The surface this binder covers on bacterial GTP pyrophosphokinase is largely helical, with exposed hydrophobic side chains lying among charged ones. The binder is an antibody Fv, and residues are numbered sequentially along each chain, not by an antibody scheme. All the structures and binding outcomes described here come from a prediction model, and none has been measured.

Target sequence: MSTLERAIAIAAQAHEGQFDKGGSPYILHPLKVMMRVSTLEERMAAVLHDVVEDTPVTLDELREQGFSQAVLAAIDALTKREGEDYPLFVERAGRDPIARVVKLADLAENSDLARLHNPTEKDFQRLEKYRNAIAYLTDLHPPL

Starting binder: VH: QITLKESGPTLVKPTQTLTLTCTFSGFSLSTLLVEVSWIRQPPGKALEWLASIEFVNFKEYNPSLKSRLTVTKDTSKNQVVLTMTNMDPVDTATYYCARVRLLYLDYWGQGTLVTVSS VL: DIQMTQSPSSLSTSVGDRVTITCRASQDIYKYVAWYQQKPGKAPKLLIYDASKLESGVASRFSGSGSGTDFTFTISSLQPEDVATYFCQQAVSYPLTFGQGTKLEIK

The two are predicted to dock like this:
Amino acid sequence: MSTLERAIAIAAQAHEGQFDKGGSPYILHPLKVMMRVSTLEERMAAVLHDVVEDTPVTLDELREQGFSQAVLAAIDALTKREGEDYPLFVERAGRDPIARVVKLADLAENSDLARLHNPTEKDFQRLEKYRNAIAYLTDLHPPL
Amino acid sequence: QITLKESGPTLVKPTQTLTLTCTFSGFSLSTLLVEVSWIRQPPGKALEWLASIEFVNFKEYNPSLKSRLTVTKDTSKNQVVLTMTNMDPVDTATYYCARVRLLYLDYWGQGTLVTVSS
Amino acid sequence: DIQMTQSPSSLSTSVGDRVTITCRASQDIYKYVAWYQQKPGKAPKLLIYDASKLESGVASRFSGSGSGTDFTFTISSLQPEDVATYFCQQAVSYPLTFGQGTKLEIK
């Protein structure tokens, strides 16, 4: 059975050399998402949630590392498929109980515009998309 | 029914440290996208946001006051605590805590007037 | 920091009149503005969010509009209980910032 420490090590290695738009190491994003969730399986899925989507690492390779079927199913549900419509991706993620929590945490992290100095029209379009996804996953209208 | 209530001293001497507690019910900081903020209002003046805290201890502070502010929480008690050092008469204000969702302040406490004088 | 400039600073009108208050942001904030009502001695109360959405339990005579930098808050027919100070707030980034307020009185 794999461990949270192993999940973090895999994510750190897989994302090495990747950066966000501000030039910070990309690994900081999945670490922040991991800190927003509670259970061990949620945290493993959170720290690994972009590994299959954004790196050469595959779901089969993660299976070989001994992650549980619950964690692997959550990572699969959190990996957007080629050409997949975003609302349908959000719906698919919401069907998995671990993925739903991780996706909400990911959306919360991505929706924090508090540190943006000059948001662009693209930033507002992304925020609207994320607020709609949050409303769907929580069965609440945005915000309130 | 969501409620918040501020408690702490109403009179503080210059240079002392102010400690205020926000006790809330009807929601939890363990809910994603929920924060508690502190806001103050000097008599007859505009509202000034001070600090926010969320369930994973992510904190934001007003940059002009950051060196004087600390916000902490006790999620099991539904409490958020604000500490403000080196109080001055210009800090005389009504202090509010409020629930935040996506940066909107949707529920407010009644406020507590803190007077700073010798 | 995003500055919110509100006008007028005070307004005195009659019961039944239409009231209009404006708020200008120092940069594009899309639709992310809130309007609050603060009665004397009371905490602010959220009335409008996302520029035009009414908070639950708020009377339909209150409305909001605008996007970008220019926002308008309207009371369609002023009632005696609407005597208060009204504030706008940007909901885009920290530090959260507020307009200076508009004190509304009845003649």

At the start, heavy-chain Leu32 and Leu33 cover target Leu104, Ala108 and Ile134, while CDR-H2 meets target Arg36. The light chain lies mainly along the target helix carrying Phe124, Glu128 and Arg131. Each mutant is made from the reference, the best design so far, and compared with it.

The first mutant changes heavy-chain Glu60 to Asp, in CDR-H2, and is predicted to diminish binding. The glutamate sits near a like charge, target Asp112, and aspartate keeps that charge on a shorter arm. The mutant cannot be placed reliably on the target, so contacts do not explain the loss.

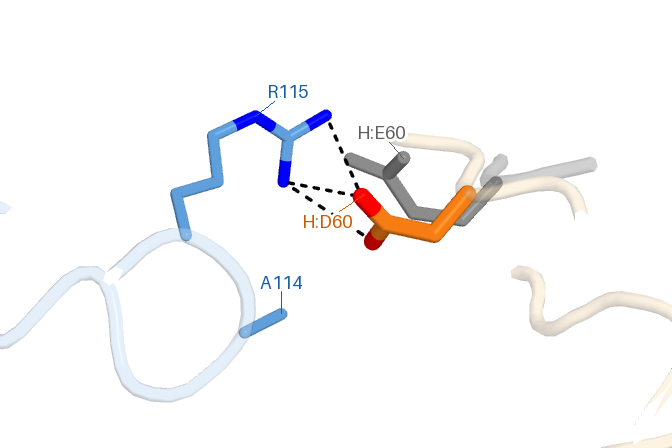
Heavy-chain Glu60 to Asp near target Ala114 and Arg115, with the old side chain gray, the new one orange and target residues blue. The close-ups each come from a single predicted structure, whose polar contacts are dashed; the discussion ignores those that don't recur across predictions.

Pairing heavy-chain Phe58 to Ser with light-chain Tyr32 to Val gives a predicted loss. In the reference, the phenylalanine rests against target Arg36, while the tyrosine contacts target Phe124, Leu127 and Arg131 and hydrogen-bonds to Glu128. The mutant has no dependable pose. Removing the rings plausibly costs contact surface, but the blame cannot be divided between the edits.

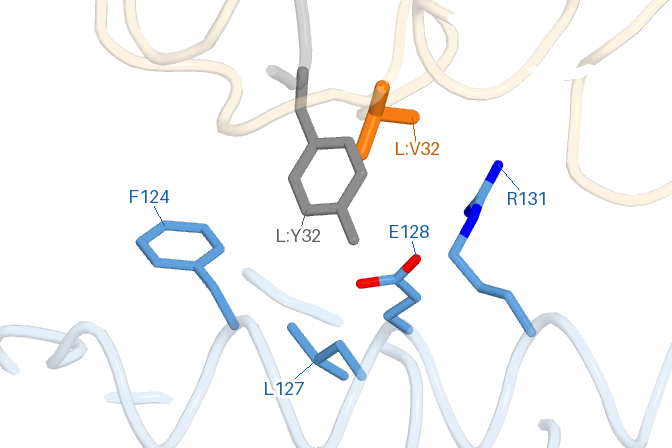
Light-chain Tyr32 to Val, with target Phe124, Leu127, Glu128 and Arg131.

Light-chain Val92 to Ile, in CDR-L3, comes out ahead in the prediction. Valine only grazes target Leu113, whereas isoleucine, one carbon larger, settles against Leu113, Phe124 and Leu127. The pose shifts, and target Arg131 loses its salt bridge with light-chain Asp50 but gains a hydrogen bond to the backbone of light-chain Ala91. Fuller hydrophobic contact probably helps, and this mutant becomes the reference.

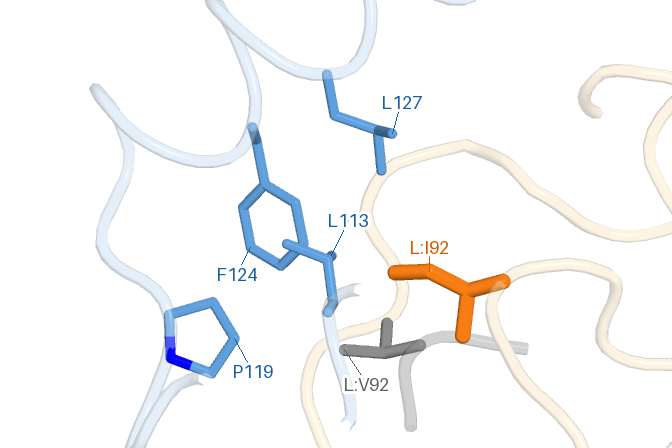
Light-chain Val92 to Ile among target Leu113, Pro119, Phe124 and Leu127.

Heavy-chain Glu54 to Tyr is predicted to diminish binding. This CDR-H2 glutamate forms a salt bridge with target Arg36, which the neutral tyrosine merely brushes. Heavy-chain Leu32 also loses contact with target Ala105. The ring apparently offers too little to replace the charge pair.

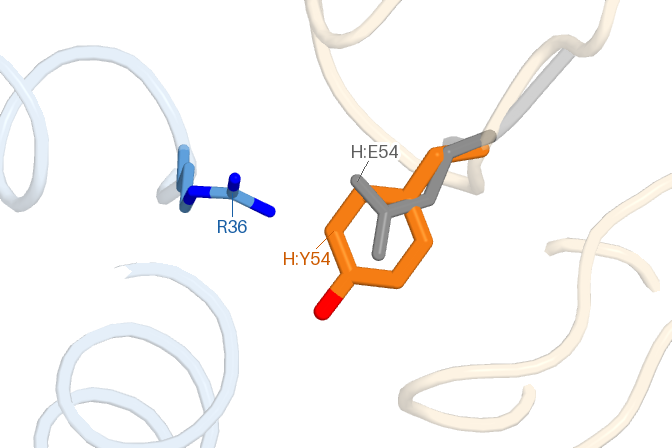
Heavy-chain Glu54 to Tyr beside target Arg36.

With light-chain Tyr30 to Arg, in CDR-L1, the design comes out behind in the prediction. The tyrosine lies against target Phe124, and the mutant's placement is uncertain. A flexible, charged side chain may be a poorer partner for that exposed ring than another aromatic is.

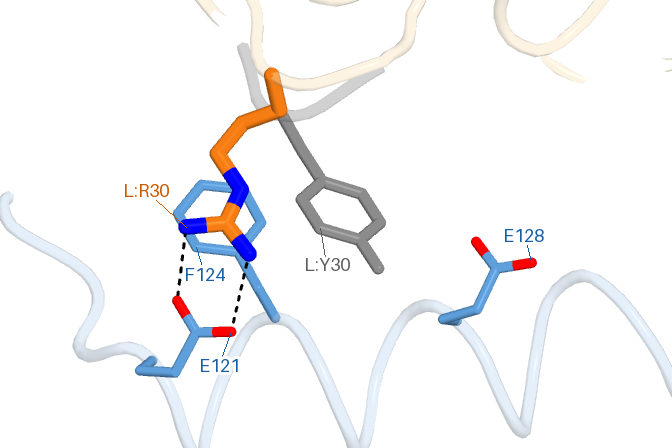
Light-chain Tyr30 to Arg, with target Glu121, Phe124 and Glu128.

The next mutant combines heavy-chain Leu33 to Asp with light-chain Tyr30 to Phe, for a predicted loss. The leucine contacts target Leu104, Ala108 and Ile134, but aspartate leaves them for Thr138. The new phenylalanine keeps the tyrosine's contact with target Phe124. Putting a charge beside a hydrophobic patch seems the likelier cause, though neither edit is tested alone.

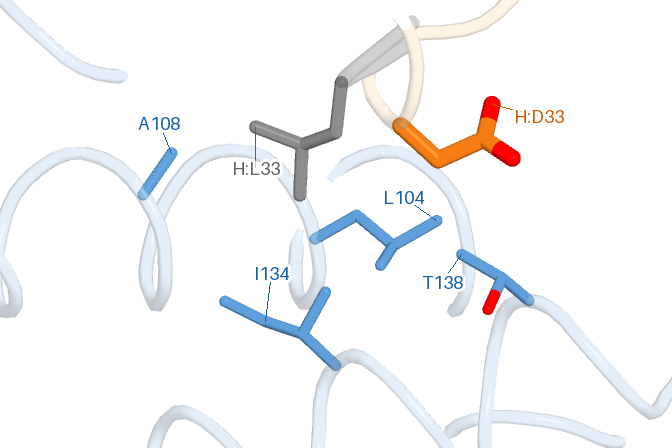
Heavy-chain Leu33 to Asp, with target Leu104, Ala108, Ile134 and Thr138.

Together, heavy-chain Leu33 to Phe and light-chain Ile92 to Leu are predicted to boost binding. The phenylalanine retains target Leu104, Ala108 and Ile134 and also reaches Leu107. Light-chain Leu92 keeps target Phe124, trades Leu113 and Leu127 for Pro119, and hydrogen-bonds through its backbone to Arg131. As the binder shifts, heavy-chain Glu60 gains a salt bridge with target Arg115, while heavy-chain Glu54 loses its bridge with target Arg36. Better hydrophobic fit may contribute, but neither edit can take the credit alone. Both pass into the new reference.

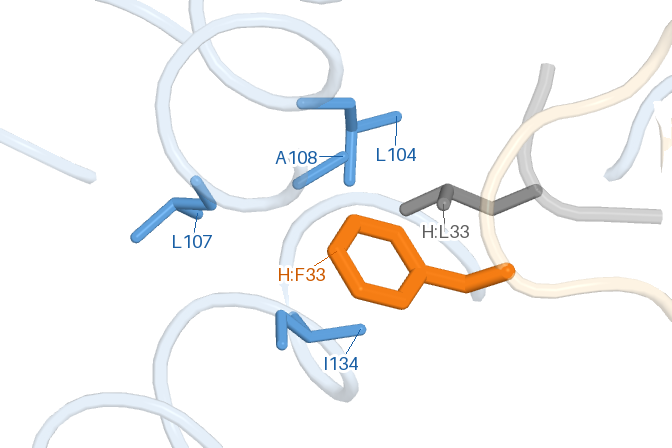
Heavy-chain Leu33 to Phe, with target Leu104, Leu107, Ala108 and Ile134.

Heavy-chain Leu32 to Gln, in CDR-H1, brings a predicted gain. The leucine touches target Leu104 and Ala105, yet glutamine makes no lasting contact with the target. The pose moves, and neighboring heavy-chain Phe33 leaves target Leu107, Ala108 and Ile134 for Arg100, Val101 and Thr138. The glutamine's own contacts cannot explain the gain, which may come from letting the loop seat differently. This mutant is now the reference.

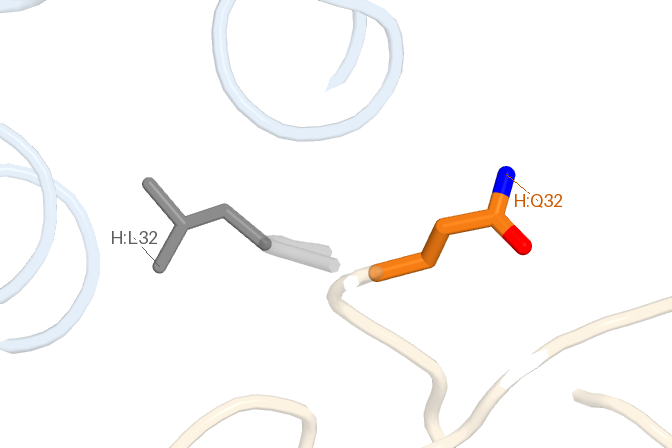
Heavy-chain Leu32 to Gln, with the old binder laid onto the new pose and no target residue near enough to draw.

Changing heavy-chain Phe33 to Gln is predicted to diminish binding. The ring spans target Arg100, Val101, Leu104 and Thr138, of which glutamine keeps only Leu104. In keeping with the earlier aspartate mutant, this suggests that the position needs a broad nonpolar side chain.

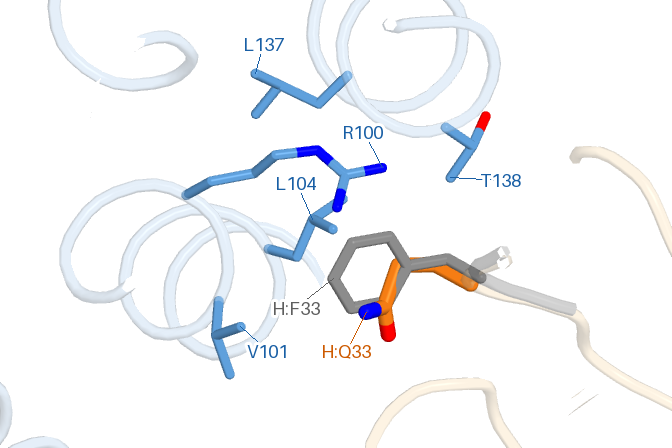
Heavy-chain Phe33 to Gln, with target Arg100, Val101, Leu104, Leu137 and Thr138.

In CDR-H3, heavy-chain Arg101 to Trp comes out behind in the prediction. The arginine forms a salt bridge with target Asp139. Tryptophan instead lies against target Ala135, Leu140 and His141 and hydrogen-bonds to Thr138. The shifted pose adds polar contacts from the light chain, but pulls heavy-chain Phe55 off target Ala108 and Ile134 and breaks the bond between light-chain Ala91 and target Arg131. The new contacts appear to be worth less than those they displace.

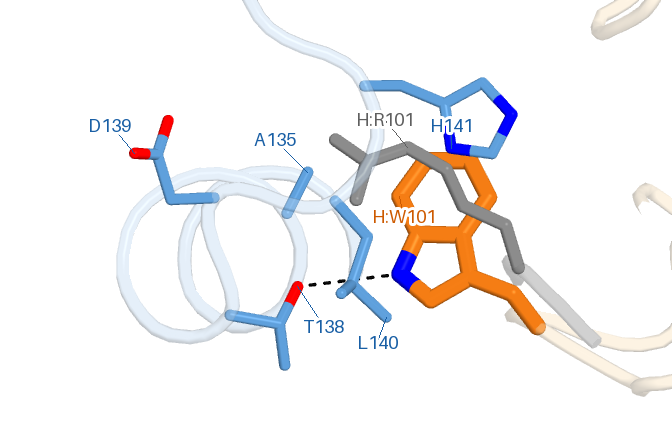
Heavy-chain Arg101 to Trp, with target Ala135, Thr138, Asp139, Leu140 and His141.

Light-chain Ile29 to Leu, combined with light-chain Tyr32 to Pro, produces a large predicted loss. Light-chain residue 29 hardly reaches target Phe124 in either form. Proline keeps the tyrosine's contact with target Arg131 but gives up Leu127 and the hydrogen bond to Glu128, which also loses its salt bridge with light-chain Lys31. Proline lacks the aromatic ring and hydroxyl and may distort CDR-L1, making it the likelier cause, although the edits are not separated.

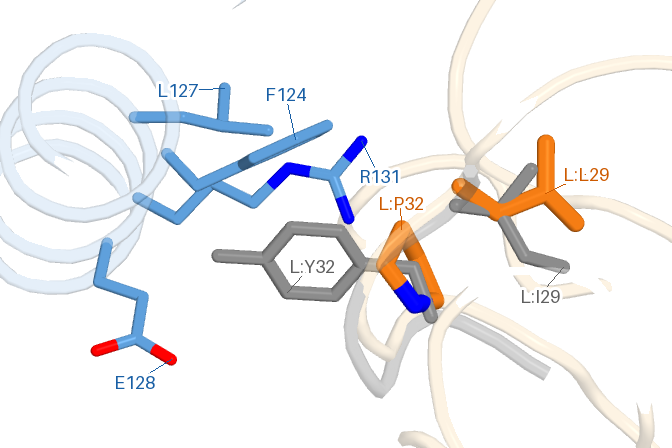
Light-chain Tyr32 to Pro and Ile29 to Leu, with target Phe124, Leu127, Glu128 and Arg131.

Heavy-chain Phe58 to His leaves predicted binding about unchanged. Either ring leans on target Arg36, suggesting that a flat side chain is enough here. Heavy-chain Asn57 also comes to touch that arginine, while heavy-chain Phe55 loses target Ala108. The reference keeps phenylalanine.

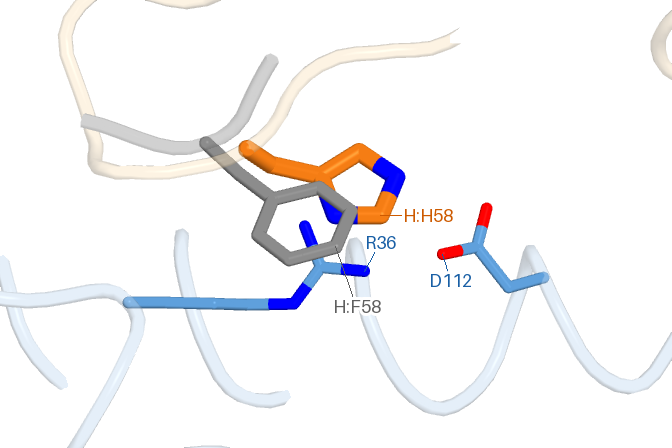
Heavy-chain Phe58 to His near target Arg36 and Asp112.

For heavy-chain Arg101 to Ser, the result is a predicted loss. The salt bridge with target Asp139 disappears, and the short serine only skims target Leu140 and His141. Both a bulky and a small neutral replacement fall behind, which points to the value of arginine's charge and reach.

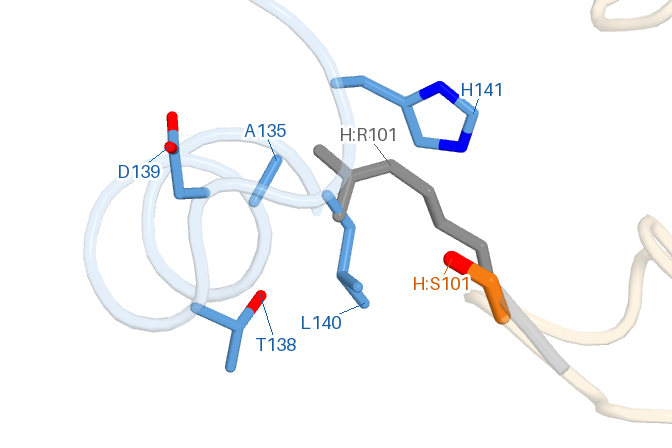
Heavy-chain Arg101 to Ser, with target Ala135, Thr138, Asp139, Leu140 and His141.

Heavy-chain Tyr104 to Pro, in CDR-H3, comes out roughly level in the prediction. The tyrosine has only a glancing contact with target Arg131, and proline has no consistent partner. There seems to be little to lose at this peripheral position, and the edit is not carried forward.

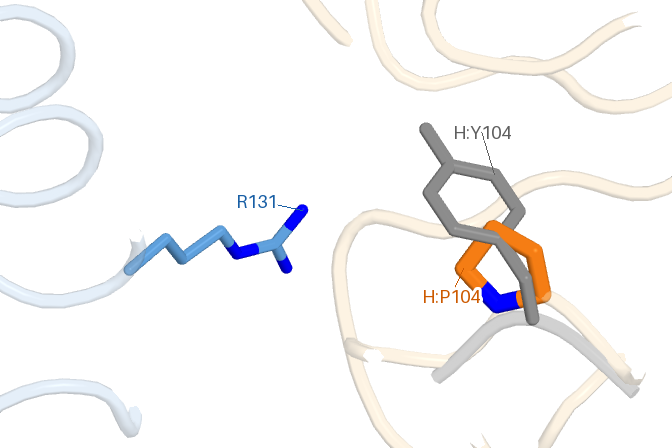
Heavy-chain Tyr104 to Pro near target Arg131.

Heavy-chain Phe55 to His, in CDR-H2, is predicted to diminish binding. The phenylalanine covers target Leu104, Ala108 and Ile134, whereas histidine leaves that patch and just reaches target Arg36. In the altered pose, heavy-chain Gln32 meets target Leu104, and heavy-chain Phe33 returns to target Ala108 and Ile134 at the expense of Arg100, Val101 and Thr138. The more polar ring, tolerated at heavy-chain position 58 beside an arginine, seems ill suited to a hydrocarbon surface.

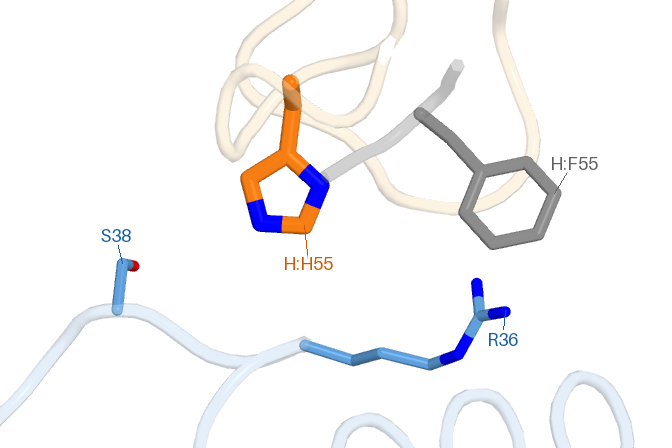
Heavy-chain Phe55 to His, with target Arg36 and Ser38 and the old binder laid onto the new pose.

The best design overall carries heavy-chain Leu32 to Gln, heavy-chain Leu33 to Phe and light-chain Val92 to Leu, the last by way of isoleucine. It comes out far ahead of the start in the prediction, with a confidently modelled interface.

Final binder: VH: QITLKESGPTLVKPTQTLTLTCTFSGFSLSTQFVEVSWIRQPPGKALEWLASIEFVNFKEYNPSLKSRLTVTKDTSKNQVVLTMTNMDPVDTATYYCARVRLLYLDYWGQGTLVTVSS VL: DIQMTQSPSSLSTSVGDRVTITCRASQDIYKYVAWYQQKPGKAPKLLIYDASKLESGVASRFSGSGSGTDFTFTISSLQPEDVATYFCQQALSYPLTFGQGTKLEIK

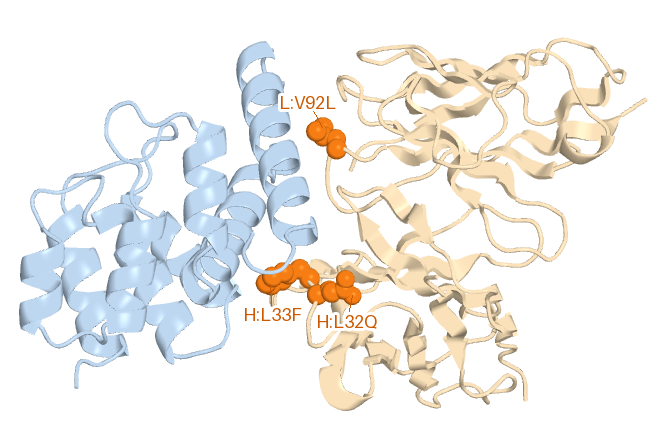
The whole final complex, with the target pale blue, the binder pale orange and side chains that differ from the start as orange spheres.

On this target, the predictions favor large nonpolar side chains over the patch around target Leu104. Heavy-chain Phe55 covers the side toward target Ala108 and Ile134, and heavy-chain Phe33 the side toward target Val101 and Thr138. Hydrophobicity does not help everywhere, since heavy-chain position 32 does better as a glutamine off the surface than as a leucine on it. Along the target helix from Phe124 to Arg131, the favored designs have an aromatic at light-chain position 30, tyrosine at light-chain position 32, and an aliphatic side chain larger than valine at light-chain position 92.

Around these patches, the predictions favor complementary charges: heavy-chain Glu54 facing target Arg36, and heavy-chain Arg101 facing target Asp139. Light-chain Lys31 likewise pairs with target Glu128, though it is never edited itself. A flat ring, phenylalanine or histidine, suits heavy-chain position 58. The changes to avoid appear to be polar residues at heavy-chain positions 33 and 55, neutral ones at heavy-chain positions 54 and 101, aspartate at heavy-chain position 60, and removal of the aromatic rings from CDR-L1.